Side-chain replacements in an antibody Fv against a bacterial HMA domain-containing protein

The target is a bacterial HMA domain-containing protein: MSQTTTFGVDGMTCGHCVHAVTTELSALPGVTDVAVDLVVGGSSTVRVTSDAPLADDTVSEAVVEAGYAVTPRRSLL

The starting Fv, with heavy (HC) and light (LC) chains each numbered sequentially, is: VH: QVQLKESGPGLVAPSQSLSITCTVSGFSLTGYSFHWVRQPPGKGLEWLGMMYSARIDSYNSALKSRLSISKDNSKSQVFLKMNSLQTDDTAMYYCASHEKRDFGRLDYWGQGTSVTVSS VL: DIVMTQSPSSLAMSVGQKVTMNCKSSQSIYDEYSGNDFLAWYQQKPGQSPKLLIYFASNRASGVPDRFIGSGSGTDFTLTISSVEAEDLADYFCQQDDNFIYTFGGGTKVEIK

A model of the two together, with the target as the first chain:
């Protein structure tokens, strides 16, 4: 079943950043959509839609491959 | 400090393929984006392509069908392959790089390797 | 692909004179999110590899002398050498980045008389 995972990403500044993060997350197995609300100078919100739950480490590694880091969690649950 | 060093065949016959290696020292490849740029003798710079990550690469649209870029992280090497060489592919070939996230700029350049395409 | 047009193709100046060269893009290279134009300038001295001078249209790279001044926005960009020195004999290239696709201008050759 489809589910949405939401998290923050630090350090995104431009359209390249959105492209890189979107590309690396879209390559993860089961991902069907990636949306980014870019916030320069803060934590950008990323929403990933997938057929199955995504492991936190898998998401983190994809964001690192794009050149960024997932914002440390602060009660987004 | 980042150091880039290109190595290639020097002389290539027409219609053959070119393979050039960029050997990177001082850093892991994973934090950097890598580009290839060429310069025919007495002419300007022509961007060939780049690899940001395994999934993000791009190429000069006029040359795209003849080019591929790859890397081997364990060997700290980036590769350019160009097919179907002609004499007007004679040029100095450079690898260049920047840290990921430092878009729009090429901070580090190798010394270049000369390639001549001649019978 | 975005075409970068540089002018003049060459110029000659005496030491101490102001050098101005231009770079025009075929469309805007302004990034609304960052507020930057992804425009860089390079210096290539005879027999050498290119060297980054300017990024984001106006930021000097590390170690670049204050006499090198980048300006402009959108489609029209200028590199100025406020008081040219003999060591500034080089070719100068502009370059843009459009979402991972780069193009260079044709270059401006600066000679010192």
């Amino acid at each position: 079943m489809s589910q949405t995972t939401t998290f923050g990403v630090d350090g995104m500044t431009c359209g390249h950043c959105v492209h890189a993060v979107t590309t690396e997350l879209s390559a993860l197995p089961g991902v069907t959509d990636v949306a980014v609300d870019l916030v320069v100078g803060g934590s950008s919100t990323v929403r990933v839609t997938s057929d199955a739950p995504l492991a936190d480490d898998t998401v983190s590694e994809a964001v690192v491959e794009a050149g960024y880091a997932v914002t440390p969690r602060r009660s987004l649950l | 400090q980042v150091q880039l060093k290109e190595s290639g065949p020097g002389l290539v016959a027409p219609s053959q393929s070119l393979s050039i290696t960029c050997t990177v020292s001082g850093f892991s490849l994973t934090g950097y984006s890598f580009h290839w740029v060429r310069q025919p003798p007495g002419k300007g710079l022509e961007w060939l392509g780049m690899m940001y990550s395994a999934r993000i690469d791009s190429y000069n649209s006029a040359l795209k069908s003849r080019l591929s870029i790859s890397k081997d992280n364990s060997k700290s090497q980036v590769f350019l392959k160009m097919n179907s060489l002609q004499t007007d592919d004679t040029a100095m070939y450079y690898c260049a790089s920047h840290e990921k996230r430092d878009f729009g700029r090429l901070d580090y350049w190798g010394q270049g390797t000369s390639v001549t395409v001649s019978s | 692909d975005i075409v970068m047009t540089q002018s003049p193709s060459s110029l000659a100046m005496s030491v101490g004179q102001k050098v101005t060269m231009n770079c025009k893009s075929s469309q805007s290279i302004y990034d609304e999110y960052s507020g930057n134009d992804f425009l860089a300038w390079y210096q290539q001295k005879p027999g050498q590899s290119p060297k980054l001078l300017i990024y984001f249209a106006s930021n000097r790279a590390s170690g670049v002398p204050d006499r090198f001044i980048g300006s402009g926005s959108g489609t029209d960009f200028t590199l100025t050498i406020s008081s040219v020195e003999a060591e500034d004999l080089a070719d100068y290239f502009c370059q843009q980045d459009d979402n991972f696709i780069y193009t260079f201008g044709g270059g401006t050759k600066v000679e010192i008389k």

None of these binders has been made or assayed; structures and binding effects alike are predictions.

In round 1, HC Y52F with LC S34A/D97E weakens the predicted hold on the target. HC Phe52 still lies against target Ala20 and Ala66 but lacks the hydroxyl that bonds to the Ala66 backbone. LC Ala34 loses a backbone hydrogen bond to target Thr13, while LC Glu97 preserves the bond to target His16. The effects cannot be separated, and the starting design remains the incumbent.

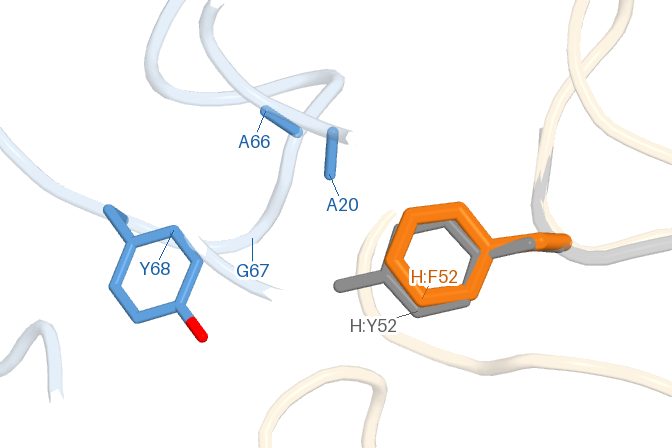
HC Y52F beside target Ala20 and Ala66, with the old side chain gray, the new one orange and target residues blue. These views use one predicted model apiece and draw its polar contacts as dashes; the discussion ignores those that don't recur across predictions.

In round 2, the computed effect of HC D57Q/F103P with LC E32K is an improvement. HC Phe103, in CDR-H3, rests on target Cys14 and His16, whereas proline only grazes them, and the other two positions make no lasting target contact before or after. The contacts do not explain the gain. All three replacements are carried forward.

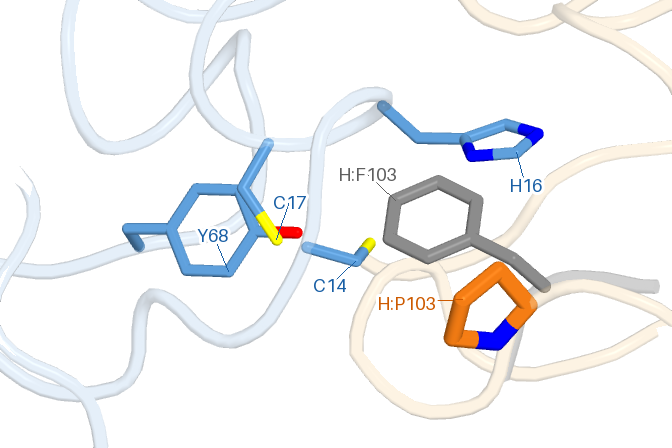
HC F103P beside target Cys14 and His16.

Between the incumbent and the round 3 variant, HC S53D/I56F/K100G, the better predicted binder is by far the incumbent. The variant cannot be placed reliably, so any explanation rests on the old contacts. HC Ser53 hydrogen-bonds to target Glu24, which aspartate might repel. Phenylalanine may crowd the site of HC Ile56 on target Ala20 and Thr23, and glycine removes the HC Lys100 side chain that reaches the backbone of target Glu65.

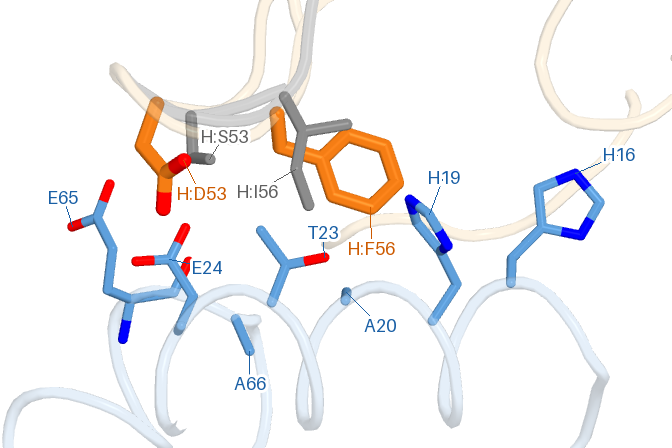
HC S53D/I56F, laid onto the incumbent's pose, near target Ala20, Thr23, Glu24 and Glu65.

With HC I56L and LC D97R in round 4, the modelled hold is much weaker. HC Leu56 keeps the isoleucine's contacts and adds target His19, and LC Arg97 still bonds to target His16. Nearby, however, LC Asp31 loses target Cys14 and Gly15, and LC Phe38 also leaves that cysteine. A long cation replacing a short acid may disturb the neighbouring CDR-L1 loop.

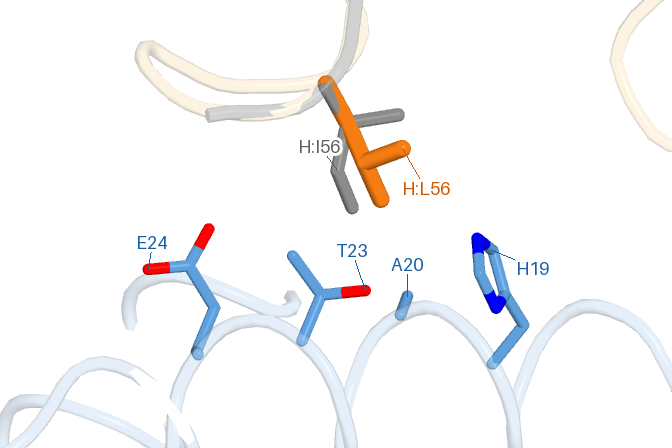
HC I56L beside target His19, Ala20 and Thr23.

The effect of HC K100T with LC D31W in round 5 is a large reduction in predicted binding, and no dependable pose emerges. In the incumbent, HC Lys100 and LC Asp31 hydrogen-bond to the target backbone at Glu65 and Gly15, respectively. Threonine may be too short for the first bond, and tryptophan too bulky for the site of the second.

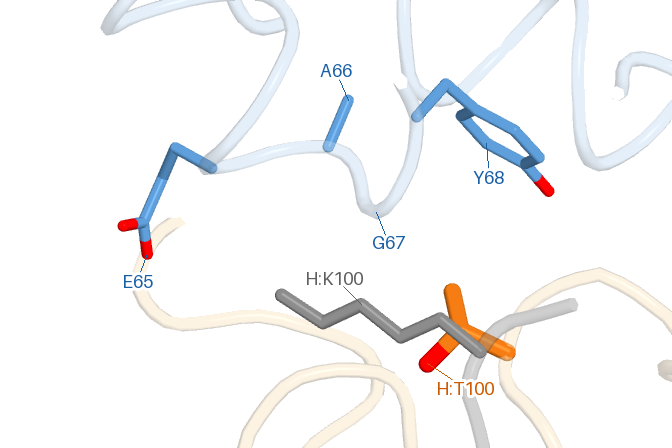
HC K100T beside target Glu65 and Gly67.

Round 6 compares HC Y52W/R101I with the incumbent, and neither is clearly the better predicted binder. HC Trp52, whose ring also carries a hydrogen-bond donor, keeps the bond to the backbone of target Ala66. HC Ile101 stays against target Tyr68 but gives up the arginine's bond to target Gly67. New contacts, including a backbone bond from HC Lys100 to target Tyr68, may compensate. The incumbent stays.

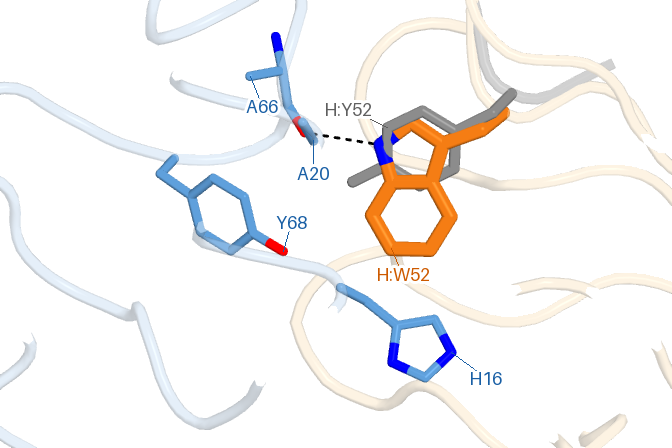
HC Y52W beside target His16, Ala20 and Ala66.

In the LC Y33F/F100V variant of round 7, the predicted hold is weaker. LC Phe33 covers target Cys14, Gly15 and Leu38 just as tyrosine does. LC Val100, however, no longer reaches target His16 and His19. Losing an aromatic ring against these histidines is the likelier cause, even though LC Asn99 picks up contact with the first of them.

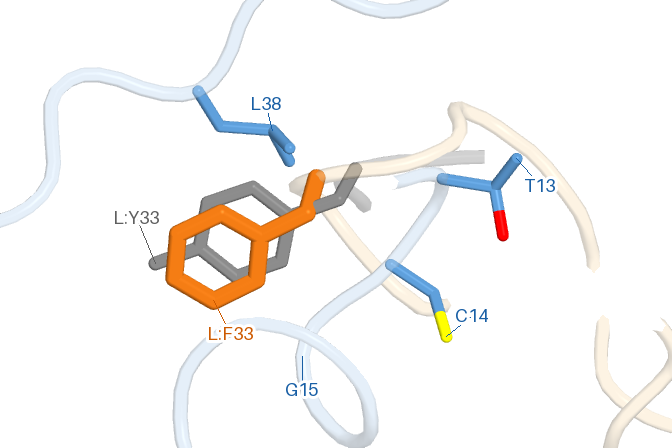
LC Y33F beside target Cys14, Gly15 and Leu38.

Judged against the incumbent, HC Y52F with LC N99W in round 8 reduces computed binding. LC Trp99 settles against target Gly15 and His19, where asparagine makes little contact, but HC Phe52 loses target Ala66 altogether. Packing against target Cys14, Glu65 and Tyr68 is also lost at unedited positions, so the added ring may not repay the wider rearrangement.

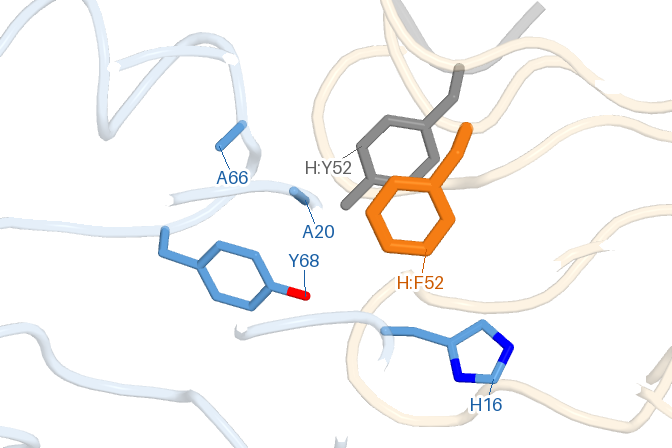
HC Y52F beside target Ala20, Ala66 and Tyr68.

Of the incumbent and the LC N99L/Y102F variant of round 9, the variant is predicted to bind better. LC Leu99, in CDR-L3, packs against target His16 and His19, which asparagine only brushes, while LC position 102 has no stable target contact in either form. A moderately sized nonpolar group on the histidine rings plausibly supplies the gain, although it is not tested alone. Both replacements are kept.

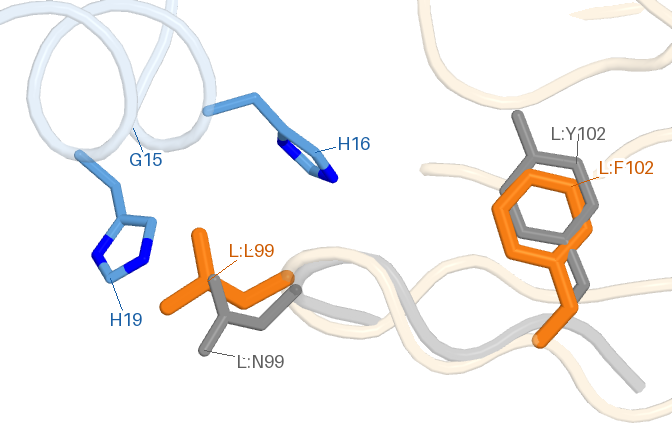
LC N99L/Y102F with target Gly15, His16 and His19.

In round 10, HC R101T with LC S34T loosens the modelled hold. HC Thr101 retains contact with target Tyr68 but not the bond to target Gly67, and LC Thr34 trades a backbone bond with target Thr13 for contact with target Cys14, which LC Asp31 loses. Since round 6 tolerates a similar loss at HC position 101, crowding in CDR-L1 may contribute.

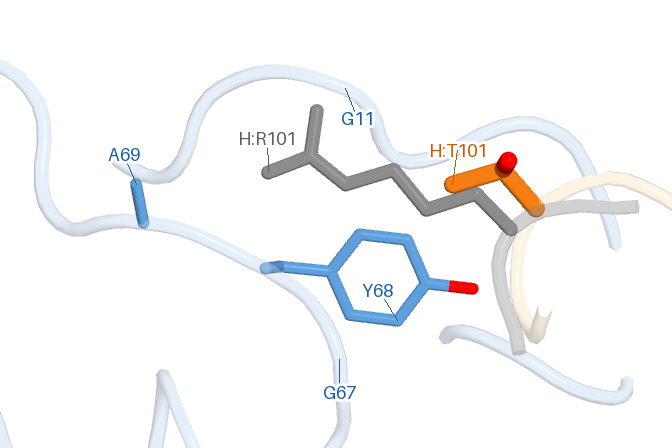
HC R101T beside target Gly67 and Tyr68.

The predicted effect of HC S53K/R101V with LC S34H in round 11 is a reduction in binding. HC Lys53 exchanges the serine's bond to target Glu24 for a salt bridge with target Glu65. HC Val101 meets target His16 instead of Gly67 and Tyr68, and LC His34 touches target Thr13 without bonding to it. HC Lys100 also switches backbone partners, suggesting a shifted fit that the new salt bridge does not offset.

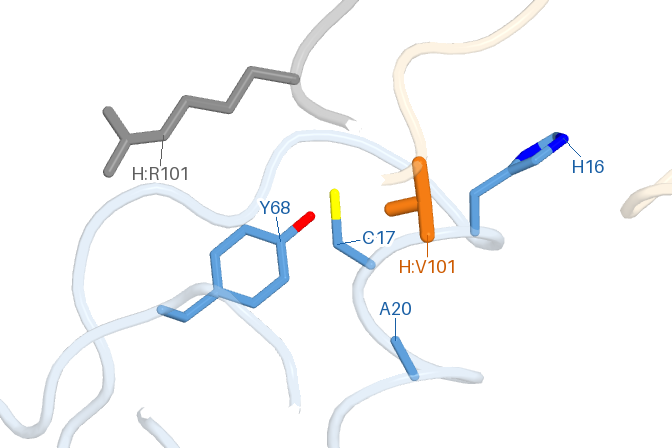
HC R101V, with the incumbent laid onto the new pose, near target His16 and Tyr68.

Round 12 sets LC D31F/L99Q against the incumbent, and the incumbent is expected to bind far better. LC Phe31 cannot accept the aspartate's hydrogen bond from the backbone of target Gly15, and the neighbouring LC Tyr33 comes away from target Cys14 and Gly15. Polar LC Gln99 largely forfeits the leucine's packing on the histidines. Two light-chain loops thus appear to loosen together.

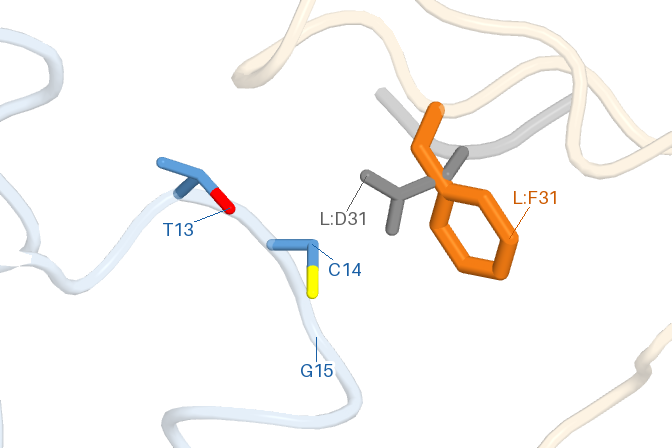
LC D31F beside target Thr13, Cys14 and Gly15.

In the HC Y52L/R55I variant of round 13, the predicted hold is stronger. HC Leu52 keeps only its packing against target Ala66, and HC Ile55 gives up the arginine's salt bridge with target Glu24 to lie against that residue and target Thr23. HC Ile56 now reaches the same glutamate, and the LC Leu99 backbone bonds to target His16. Compact aliphatic groups in CDR-H2 may fit this helical surface well enough to outweigh two lost polar interactions. The pair joins the incumbent.

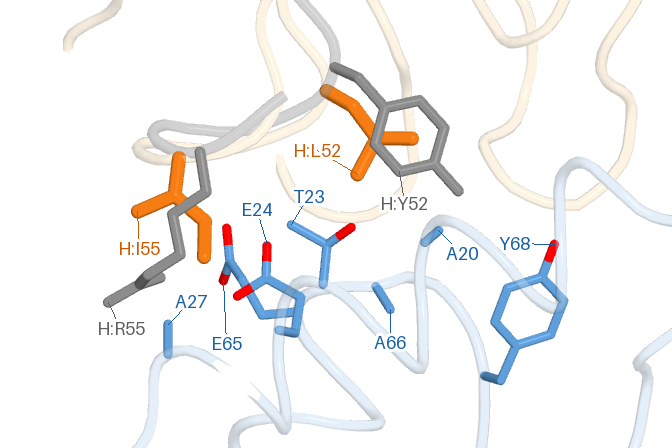
HC Y52L/R55I beside target Thr23, Glu24 and Ala66.

In round 14, the effect of HC K100Q with LC D31I is a large fall in computed binding. HC Gln100 bonds to the target backbone at Gly67 instead of Glu65 and brings no positive charge to that acidic neighbourhood. LC Ile31 makes no persistent contact, so the bond to target Gly15 disappears. Either loss could be responsible.

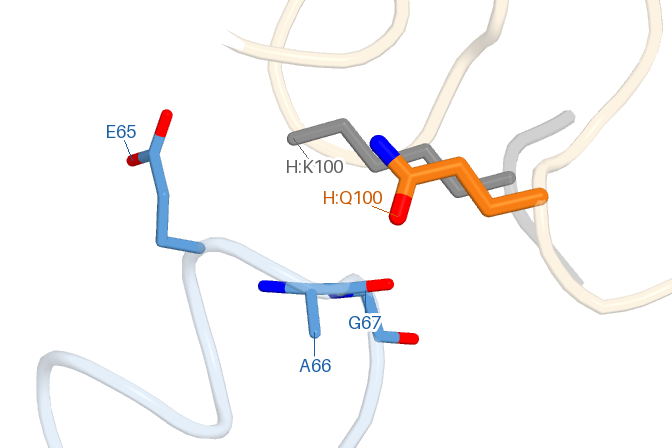
HC K100Q beside target Glu65, Ala66 and Gly67.

Between the incumbent and HC S53A with LC F38D in round 15, the better modelled binder is the incumbent. HC Ala53 still touches target Glu65 but has no hydroxyl for target Glu24. LC Asp38 scarcely reaches target His16, whereas phenylalanine covers both it and target Cys14. The missing hydrogen bond and the missing ring may both contribute.

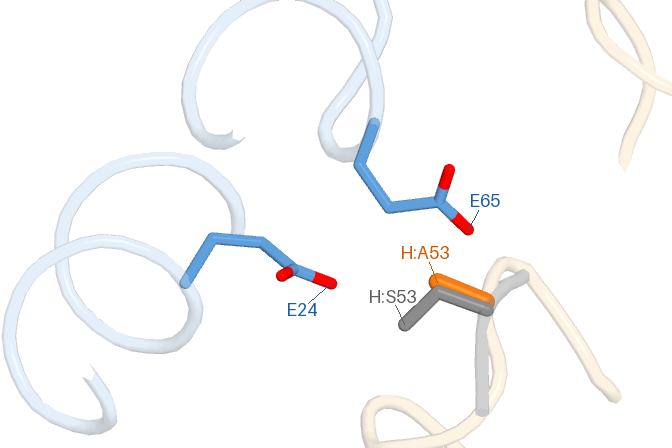
HC S53A beside target Glu24 and Glu65.

With HC S53K and LC D97Y in round 16, the predicted hold is far weaker, and the variant's placement is uncertain. In the incumbent, HC Ser53 and LC Asp97 bond to target Glu24 and His16, respectively. Both sites may lack room for much larger side chains, even where, as with lysine near glutamate, the charges look complementary.

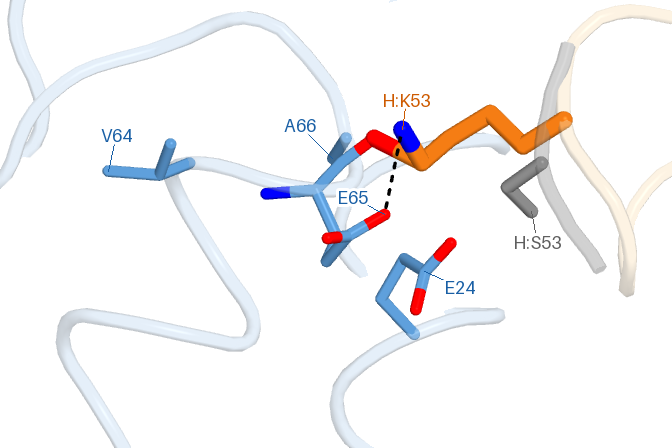
HC S53K beside target Glu24 and Glu65.

Judged against the incumbent, HC K100S with LC Y33V/F100Q in round 17 sharply reduces predicted binding. Short HC Ser100 bonds to the target backbone at Ala66 rather than Glu65, and LC Gln100 loses most of the ring's contact with the target histidines. LC Val33 keeps the tyrosine's partners, but LC Asp31 loses its bond to target Gly15. The penalty probably reflects several of these changes.

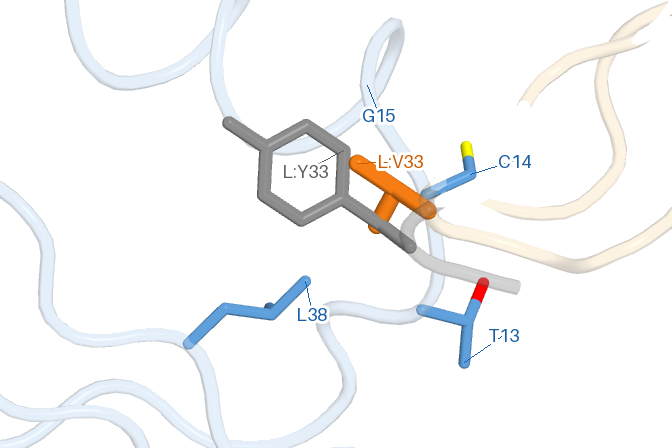
LC Y33V beside target Cys14, Gly15 and Leu38.

Of the incumbent and the round 18 variant, HC L52I with LC S34A/F38L, the incumbent is much the better predicted binder. HC Ile52, branched closer to the backbone than leucine, loses target Ala66, and LC Leu38 fails to reproduce the ring's packing on target Cys14 and His16. LC Ala34 forms a backbone bond to target Thr13, where the incumbent's serine now rests on target Cys14, but this apparently cannot make up for the lost packing.

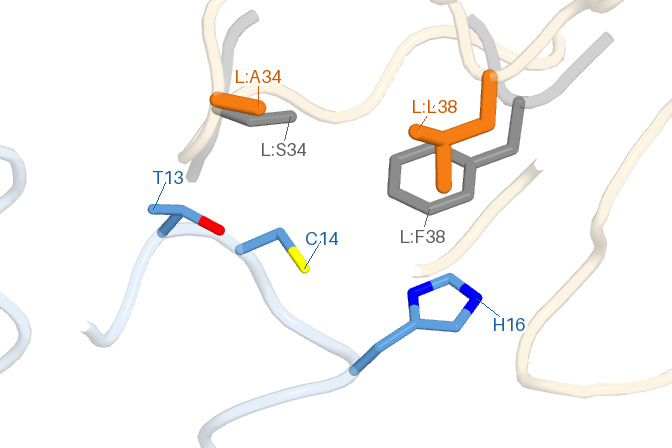
LC S34A/F38L beside target Thr13, Cys14 and His16.

The best design overall is that of round 13, which carries HC Y52L/R55I/D57Q/F103P and LC E32K/N99L/Y102F. It is predicted to bind far better than the starting Fv, and its interface is modelled with confidence.

Its sequence is: VH: QVQLKESGPGLVAPSQSLSITCTVSGFSLTGYSFHWVRQPPGKGLEWLGMMLSAIIQSYNSALKSRLSISKDNSKSQVFLKMNSLQTDDTAMYYCASHEKRDPGRLDYWGQGTSVTVSS VL: DIVMTQSPSSLAMSVGQKVTMNCKSSQSIYDKYSGNDFLAWYQQKPGQSPKLLIYFASNRASGVPDRFIGSGSGTDFTLTISSVEAEDLADYFCQQDDLFIFTFGGGTKVEIK

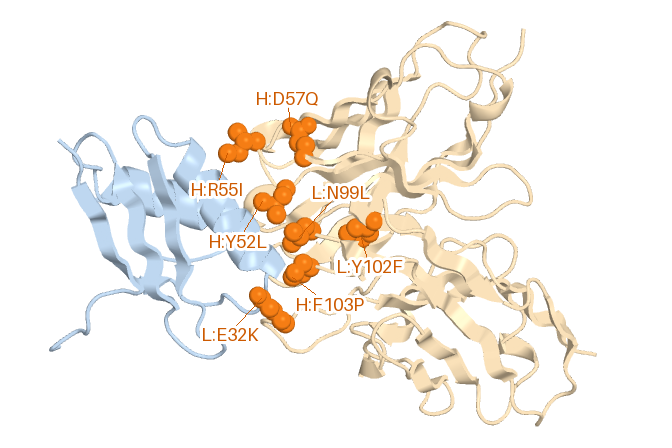
The final complex, with the target pale blue, the binder pale orange and side chains that differ from the start as orange spheres.

Against this target, the predictions favor nonpolar cover held in place by a few polar contacts, although every preference is inferred from replacements made in combination. Around target Cys14, Gly15, His16 and His19, they favor aromatic rings at LC positions 38 and 100, leucine at LC position 99 and continued packing from LC Tyr33. Short acids, LC Asp31 and LC Asp97, supply hydrogen bonds there, and proline is accommodated at HC position 103.

On the helical surface formed by target Ala20, Thr23, Glu24 and Ala66, they favor aliphatic HC Leu52, Ile55 and Ile56 around the small hydroxyl of HC Ser53. The target backbone at Glu65 and Gly67 suits the long donors HC Lys100 and HC Arg101, of which the arginine appears more replaceable. The predictions argue against enlarging HC Ser53 or LC Asp97, against removing the rings of LC Phe38 or LC Phe100, and above all against replacing HC Lys100 or LC Asp31, since every variant that lacks either is computed to bind far worse.